The target is an ester cyclase from Pseudonocardiaceae.

Target sequence: MADGGLADFEAVIHPRARNREASHEPADCRGSGPAAFHASALWLRGAFADVRWDTGEAVADGDLVVLHTTMSGRHVGVFVSYDEAGSVESAMPPTGKSFAVTQTHWFRVAEGKVVEHWANRDDLTLAKQLGWVPPSP

Starting minibinder sequence: MILEEREVGETEYEEGDYRYKYRTFVFSFELPDGKIYYTEWEQEHEYDINDPDDDDYYWIIGVEYISKEEFEEKIQ

A model of the two together, with the target as the first chain:
Amino acid sequence: MADGGLADFEAVIHPRARNREASHEPADCRGSGPAAFHASALWLRGAFADVRWDTGEAVADGDLVVLHTTMSGRHVGVFVSYDEAGSVESAMPPTGKSFAVTQTHWFRVAEGKVVEHWANRDDLTLAKQLGWVPPSP
Amino acid sequence: MILEEREVGETEYEEGDYRYKYRTFVFSFELPDGKIYYTEWEQEHEYDINDPDDDDYYWIIGVEYISKEEFEEKIQ
């Protein structure tokens, strides 16, 4: 889903789906349904080029699907974070650095569509790779 | 999004086999809501004098918002 349009999200995202990972994203990302998920993808593409998720492991049990992935990309735009009121909180200039970090993505599925999403992310390693913090000692 | 960026400061020194470079930039950017933001940021670059192609050893020291007036003064 690195470069899909809104119709692609409507095919897989339930109209009332909730993305629990949308904190610090633009306000448009914090609603429900395909438009909110699409807004999150656009926000990521504002900061990163060549974004991919490569699945290493996948498991499912009932309505729960879990993907352990490697997210990769290149930091070529401004990465903007937002506070809970929807105002700009921080802005990280592009460093030009490439990254590849693991993430575990959790999806609850109903009626063949995603109804809820959350994740565990290695954001410290990401920050180190992007040049937002000094390299590990 | 409209970006203007200018390097406005640079210092460097050598110690042992390493060179240390500190670069200061100002930049502006526009978000989809039409607001424009002005920032100043500083980069630290540390590299081995005998391996100048090692671009992975730099990072952002800090980023600060500045006024439009300060930005305009610095890009002149």
């Amino acid at each position: 889903m690195a470069d899909g349009g809104l119709a692609d999200f409507e095919a897989v995202i339930h109209p009332r789906a909730r993305n629990r990972e949308a904190s610090h994203e633009p306000a448009d990302c914090r609603g429900s349904g395909p438009a909110a998920f699409h807004a999150s993808a656009l926000w990521l593409r504002g900061a990163f080029a060549d974004v991919r998720w490569d699945t290493g492991e996948a498991v499912a049990d009932g309505d729960l699907v879990v993907l352990h992935t490697t997210m990769s990309g290149r930091h070529v735009g401004v990465f903007v974070s937002y506070d809970e009121a929807g105002s700009v909180e921080s802005a990280m200039p592009p460093t030009g650095k490439s990254f590849a970090v693991t993430q575990t993505h959790w999806f609850r599925v109903a009626e063949g569509k995603v109804v809820e999403h959350w994740a565990n992310r290695d954001d410290l390693t990401l920050a180190k790779q992007l040049g937002w913090v000094p390299p590990s000692p | 999004m409209i970006l203007e960026e200018r390097e406005v400061g640079e210092t460097e020194y050598e110690e042992g086999d390493y060179r240390y470079k500190y670069r200061t930039f100002v930049f502006s950017f526009e978000l989809p809501d039409g607001k424009i933001y002005y920032t100043e940021w500083e980069q630290e670059h540390e590299y081995d004098i005998n391996d100048p192609d090692d671009d992975d050893y730099y990072w952002i020291i800090g980023v600060e918002y500045i006024s439009k007036e300060e930005f305009e003064e610095k890009i002149q």

All structures and binding effects here are computed estimates, and only experiments could confirm them.

## Mutant 1

L3→M + D55→A + I60→L is predicted to bind worse than the starting design, which remains the baseline. Binder I60 rests against target M92, P93 and T95 and shares a backbone hydrogen bond with G131. Binder D55 only grazes target K97, and L3 has no stable contact. The mutant cannot be placed reliably, but the altered branching at position 60 may fit the target less well.

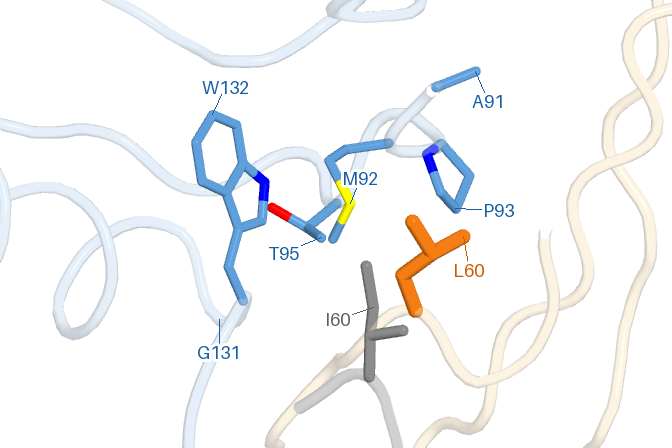
I60→L overlaid on the baseline pose, with the old side chain gray, the new one orange, and target residues including M92, P93 and T95 blue. Here and below, any dashes link polar atoms that lie close in one sampled model; the discussion ignores those that don't recur across predictions.

## Mutant 2

With F27→H + F29→L + V63→S, predicted affinity falls. The binder's two phenylalanines cover a nonpolar patch formed by target V78, A91 and P93, which binder V63 just brushes. No dependable pose emerges; smaller or more polar side chains plausibly cover this patch poorly.

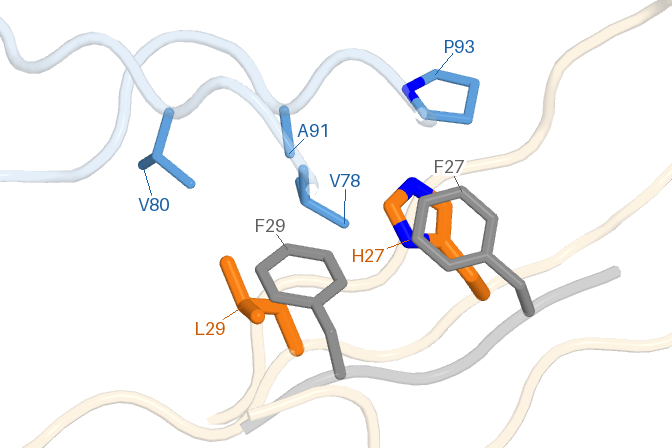
F27→H + F29→L beside target V78, V80, A91 and P93.

## Mutant 3

F27→H + L31→K + D55→S is expected to hurt. In the baseline, binder F27 lies on target V78 and P93, and binder L31 on target V80 and Y82. The new contacts are uncertain, though burying polar or charged groups there would probably be costly.

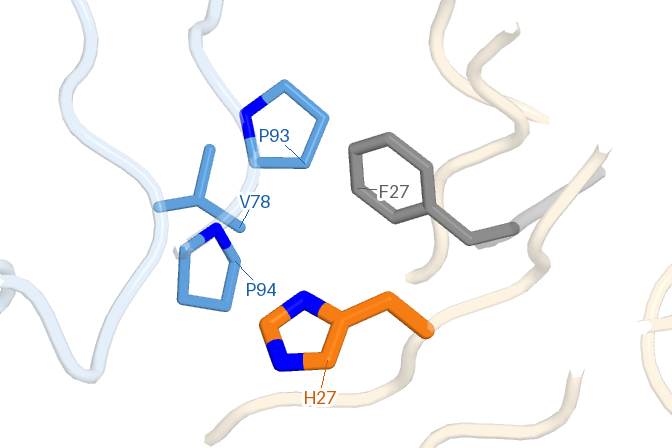
F27→H near target V78, P93 and P94.

## Mutant 4

F27→W + Y37→W + Y57→F is predicted to diminish binding. The original binder rings meet target V78 and P93, V88, and P135, respectively. All three stay aromatic, yet the mutant has no convincing placement. The tryptophans may be too bulky, but no swap is tested alone.

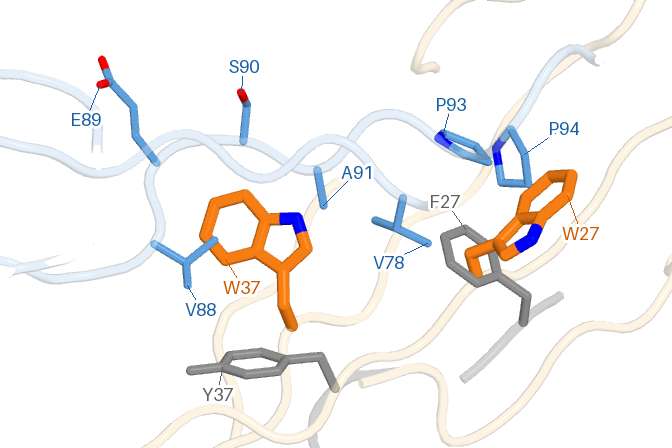
Y37→W + F27→W with target residues including V78, V88 and P93.

## Mutant 5

Predicted affinity falls for F29→L + Y37→K + Y58→L. Binder F29 sits on target V78 and A91, and binder Y37 on target V88. Binder Y58 leans on target K97 and hydrogen-bonds to the T95 backbone. Removing these rings together may cost too much packing, although the mutant's pose is too uncertain to tell.

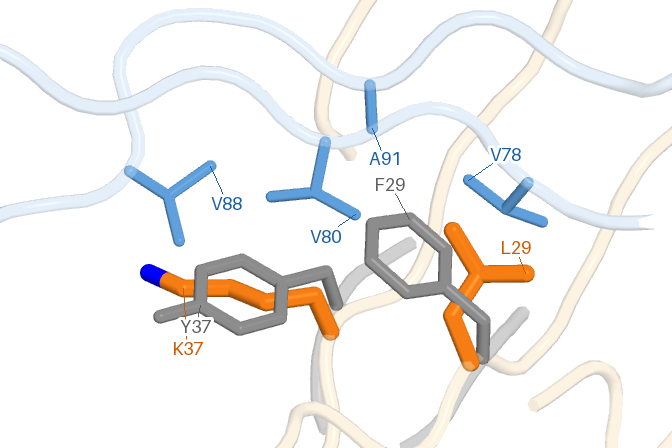
F29→L + Y37→K beside target V78, V80, V88 and A91.

## Mutant 6

F29→L + L31→F + D55→E is predicted to bind worse, so the starting design is still the baseline. The swaps remove a binder ring from target V78 and A91 and add one where binder L31 meets target V80 and Y82. No reliable pose results, suggesting that shape matters here as well as hydrophobicity.

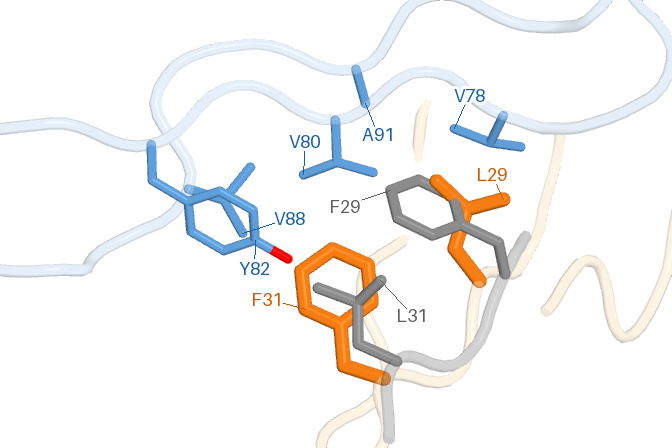
L31→F + F29→L with target residues including V78, V80 and Y82.

## Mutant 7

Y37→H + Y58→D + Y65→L is predicted to boost binding greatly and becomes the baseline. Binder D58 trades the tyrosine's packing and hydrogen bonds for a salt bridge with positively charged target K97. Binder L65 settles against target V88, E89 and S90, which the tyrosine only skimmed, while H37 keeps the contact with target V88.

Elsewhere, binder I60 gains target W132, and binder V63 gains target M92. Charge pairing and closer seating probably both contribute, but their shares cannot be separated.

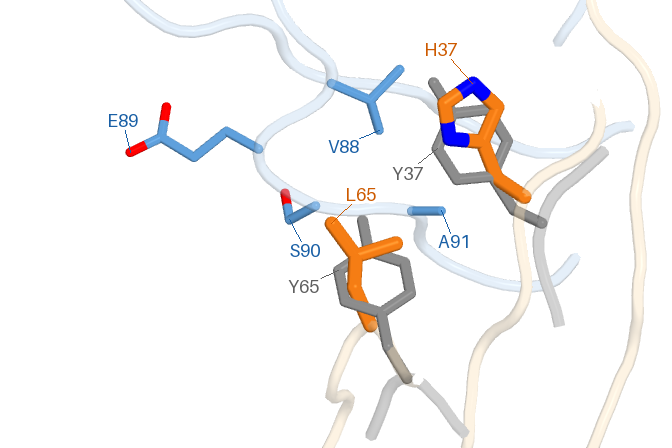
Y65→L + Y37→H along target V88, E89, S90 and A91.

## Mutant 8

Predicted affinity rises with L31→A + P32→N + D48→N, and all three swaps carry forward. Binder P32 has no lasting contact, whereas N32 reaches target P26 and hydrogen-bonds to target Y82 through both backbone and side chain. Asparagine offers an amide and a backbone NH that proline lacks, a likely source of the gain. Binder position 31 touches only lightly before and after, and position 48 stays off the interface.

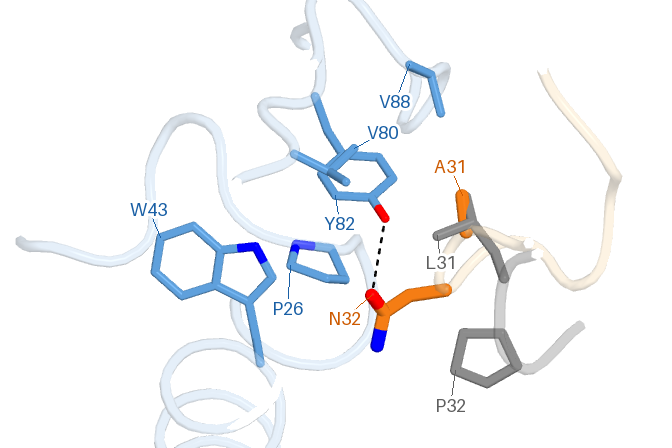
L31→A + P32→N with target residues including P26, Y82 and V88.

## Mutant 9

F27→M + E46→R + V63→P is expected to help, making it the new baseline. Binder M27 preserves the packing on target V78 and P93 with a flexible, nonpolar chain. Binder P63 keeps target M92 and adds P93, and its ring may also steady the binder loop. Position 46 makes no stable contact either way, so contacts cannot explain any effect it has.

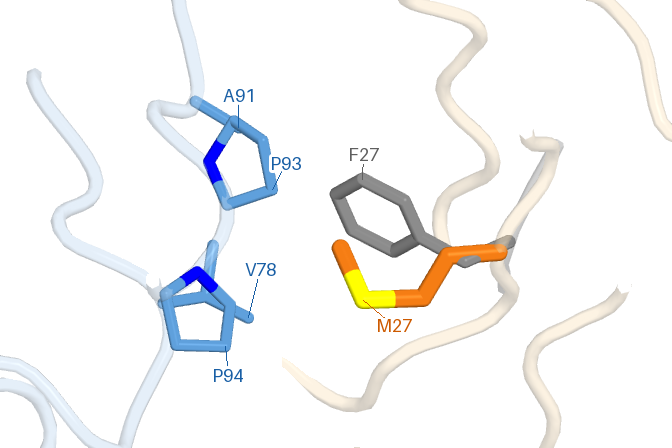
F27→M beside target V78, A91, P93 and P94.

## Mutant 10

E30→K + D58→W + P63→N is predicted to diminish binding and is dropped. Binder W58 lies against target T95 and K97 and makes a backbone hydrogen bond to K97, but the salt bridge is gone. Binder N63 gains a hydrogen bond to the target A91 backbone while losing P93, and binder I60 loses target W132. Position 30 stays out of contact. The new interactions apparently do not repay these losses.

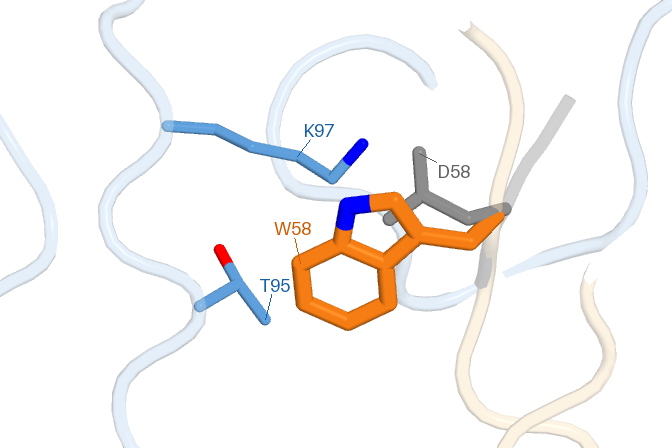
D58→W next to target T95 and K97.

## Mutant 11

With F29→V + N32→Q + L65→F, the design is predicted to bind worse than the baseline. The shorter binder V29 retains target V78 but no longer reaches V80 or A91. Binder Q32 keeps its backbone hydrogen bond to target Y82 but loses the side-chain one, perhaps because its amide extends too far. Binder I60 also loses target M92 and W132. Broader packing by F65, now including target S90 and A91, seems insufficient to compensate.

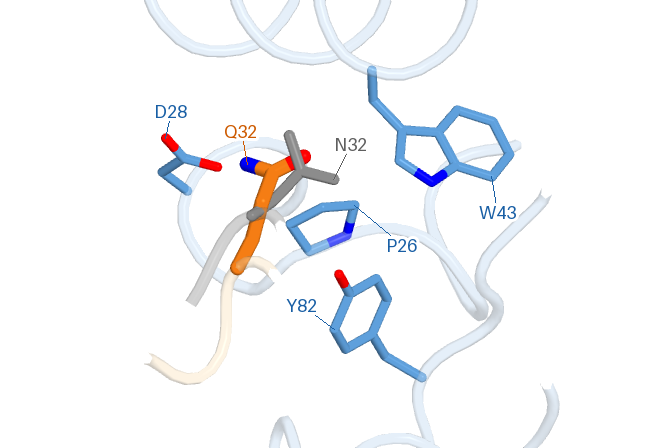
N32→Q among target P26, D28, W43 and Y82.

## Mutant 12

Predicted affinity falls sharply with D33→L + D58→I + L65→T. Uncharged binder I58 holds target K97 only by a backbone hydrogen bond, and neither T65 nor L33 makes steady contact. Elsewhere, binder F29 loses target V80, and binder N32 loses target P26 and its side-chain bond to Y82. Such scattered losses suggest that the whole binder sits less snugly.

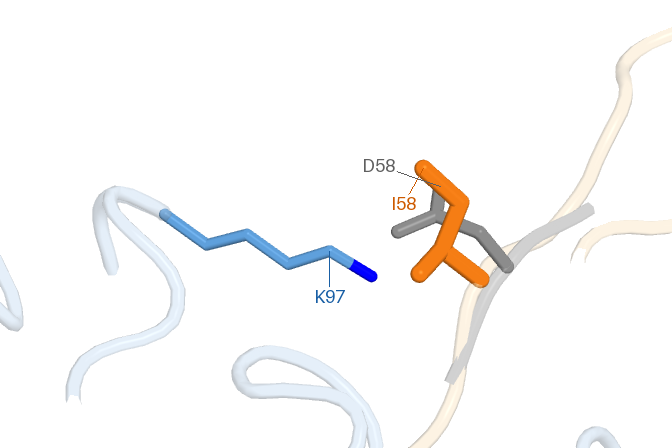
D58→I next to target K97.

## Mutant 13

F29→Y + Y57→E + I60→A is expected to hurt. Binder Y29 and E57 keep the same target partners as before. Binder A60 retains the backbone hydrogen bond with target G131 but gives up packing on M92, P93, T95 and W132. A lone methyl group probably leaves this site underfilled, though the other swaps may contribute.

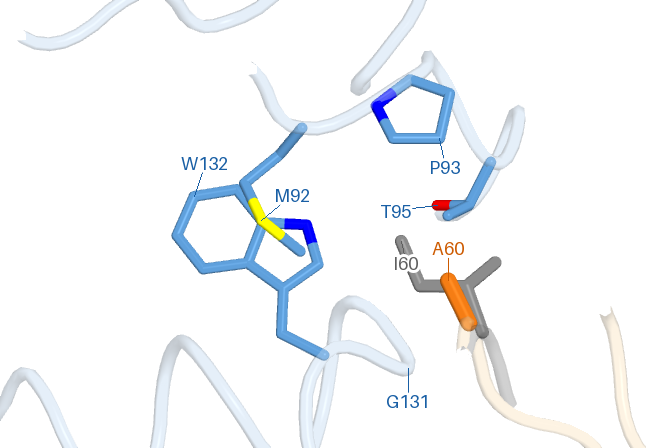
I60→A among target M92, P93, T95, G131 and W132.

## Mutant 14

A31→I + W41→R + D58→R is predicted to bind far worse. In the baseline, binder W41 covers target P93, D58 pairs with target K97, and A31 lightly touches target Y82 and V88. The mutant has no trustworthy pose. Losing the tryptophan ring and putting positive charge near K97 are both plausible causes.

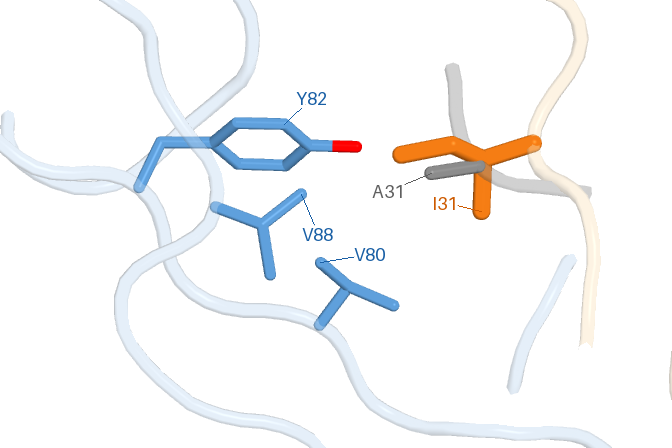
A31→I near target V80, Y82 and V88.

## Mutant 15

F29→L + W41→D + L65→N is predicted to diminish binding severely. All three binder positions supply packing in the baseline: F29 on target V78, V80 and A91, W41 on target P93, and L65 on target V88 and E89. New contacts cannot be assigned with confidence, but aspartate and asparagine seem poor substitutes for nonpolar bulk.

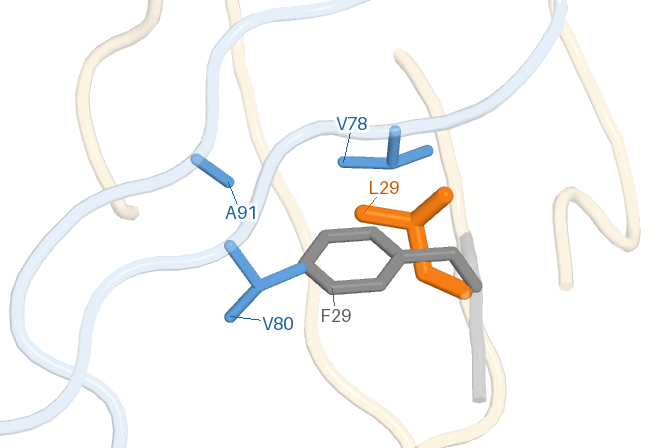
F29→L overlaid on the baseline pose, beside target V78, V80 and A91.

## Mutant 16

For A31→R + Y57→H + D58→E, predicted affinity falls steeply. Binder E58 keeps the negative charge yet only brushes target K97 and G131, suggesting that the salt bridge also depends on side-chain length. Binder R31 reaches target V80, but neighboring N32 loses target P26 and its hydrogen bonds to Y82, possibly displaced by the arginine. Binder H57 still meets target P135.

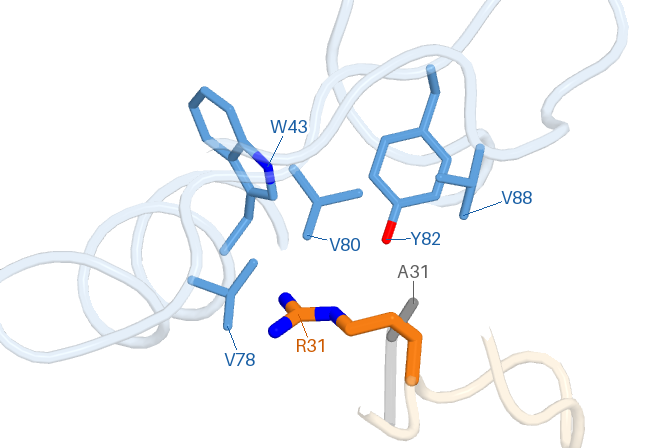
A31→R with target residues including V80, Y82 and V88.

## Final design and target preferences

The best design is mutant 9, predicted to bind far better than the start, with a confidently modelled interface. It carries F27→M + L31→A + P32→N + Y37→H + E46→R + D48→N + Y58→D + V63→P + Y65→L.

Final sequence: MILEEREVGETEYEEGDYRYKYRTFVMSFEANDGKIHYTEWEQEHRYNINDPDDDDYDWIIGPELISKEEFEEKIQ

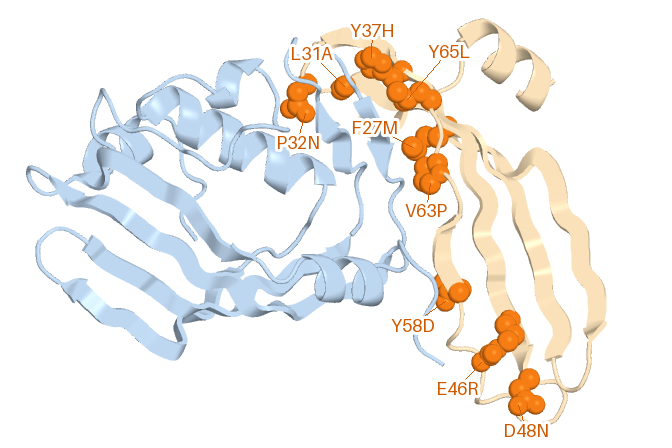
The final complex, with the target pale blue, the binder pale orange and side chains that differ from the start as orange spheres.

The predictions favor a largely nonpolar binder face. Binder I2, M27, F29 and W41 cover target V78, V80, A91, P93 and P94. Binder I60 and P63 fit around target M92 and P93, with I60 also bonding to the target G131 backbone. Aromatic binder Y57 and W59 meet the target's G131–P135 loop, while binder H37 and L65 cover target V88.

They also favor two short polar anchors: aspartate at binder 58 for target K97, and asparagine at binder 32 for target Y82, with a small neighbor at 31. They disfavor lengthening either anchor, removing the negative charge at 58, shrinking 29 or 60, charging 41, or making 65 small and polar. Because the swaps come in groups, each single-position preference remains an inference.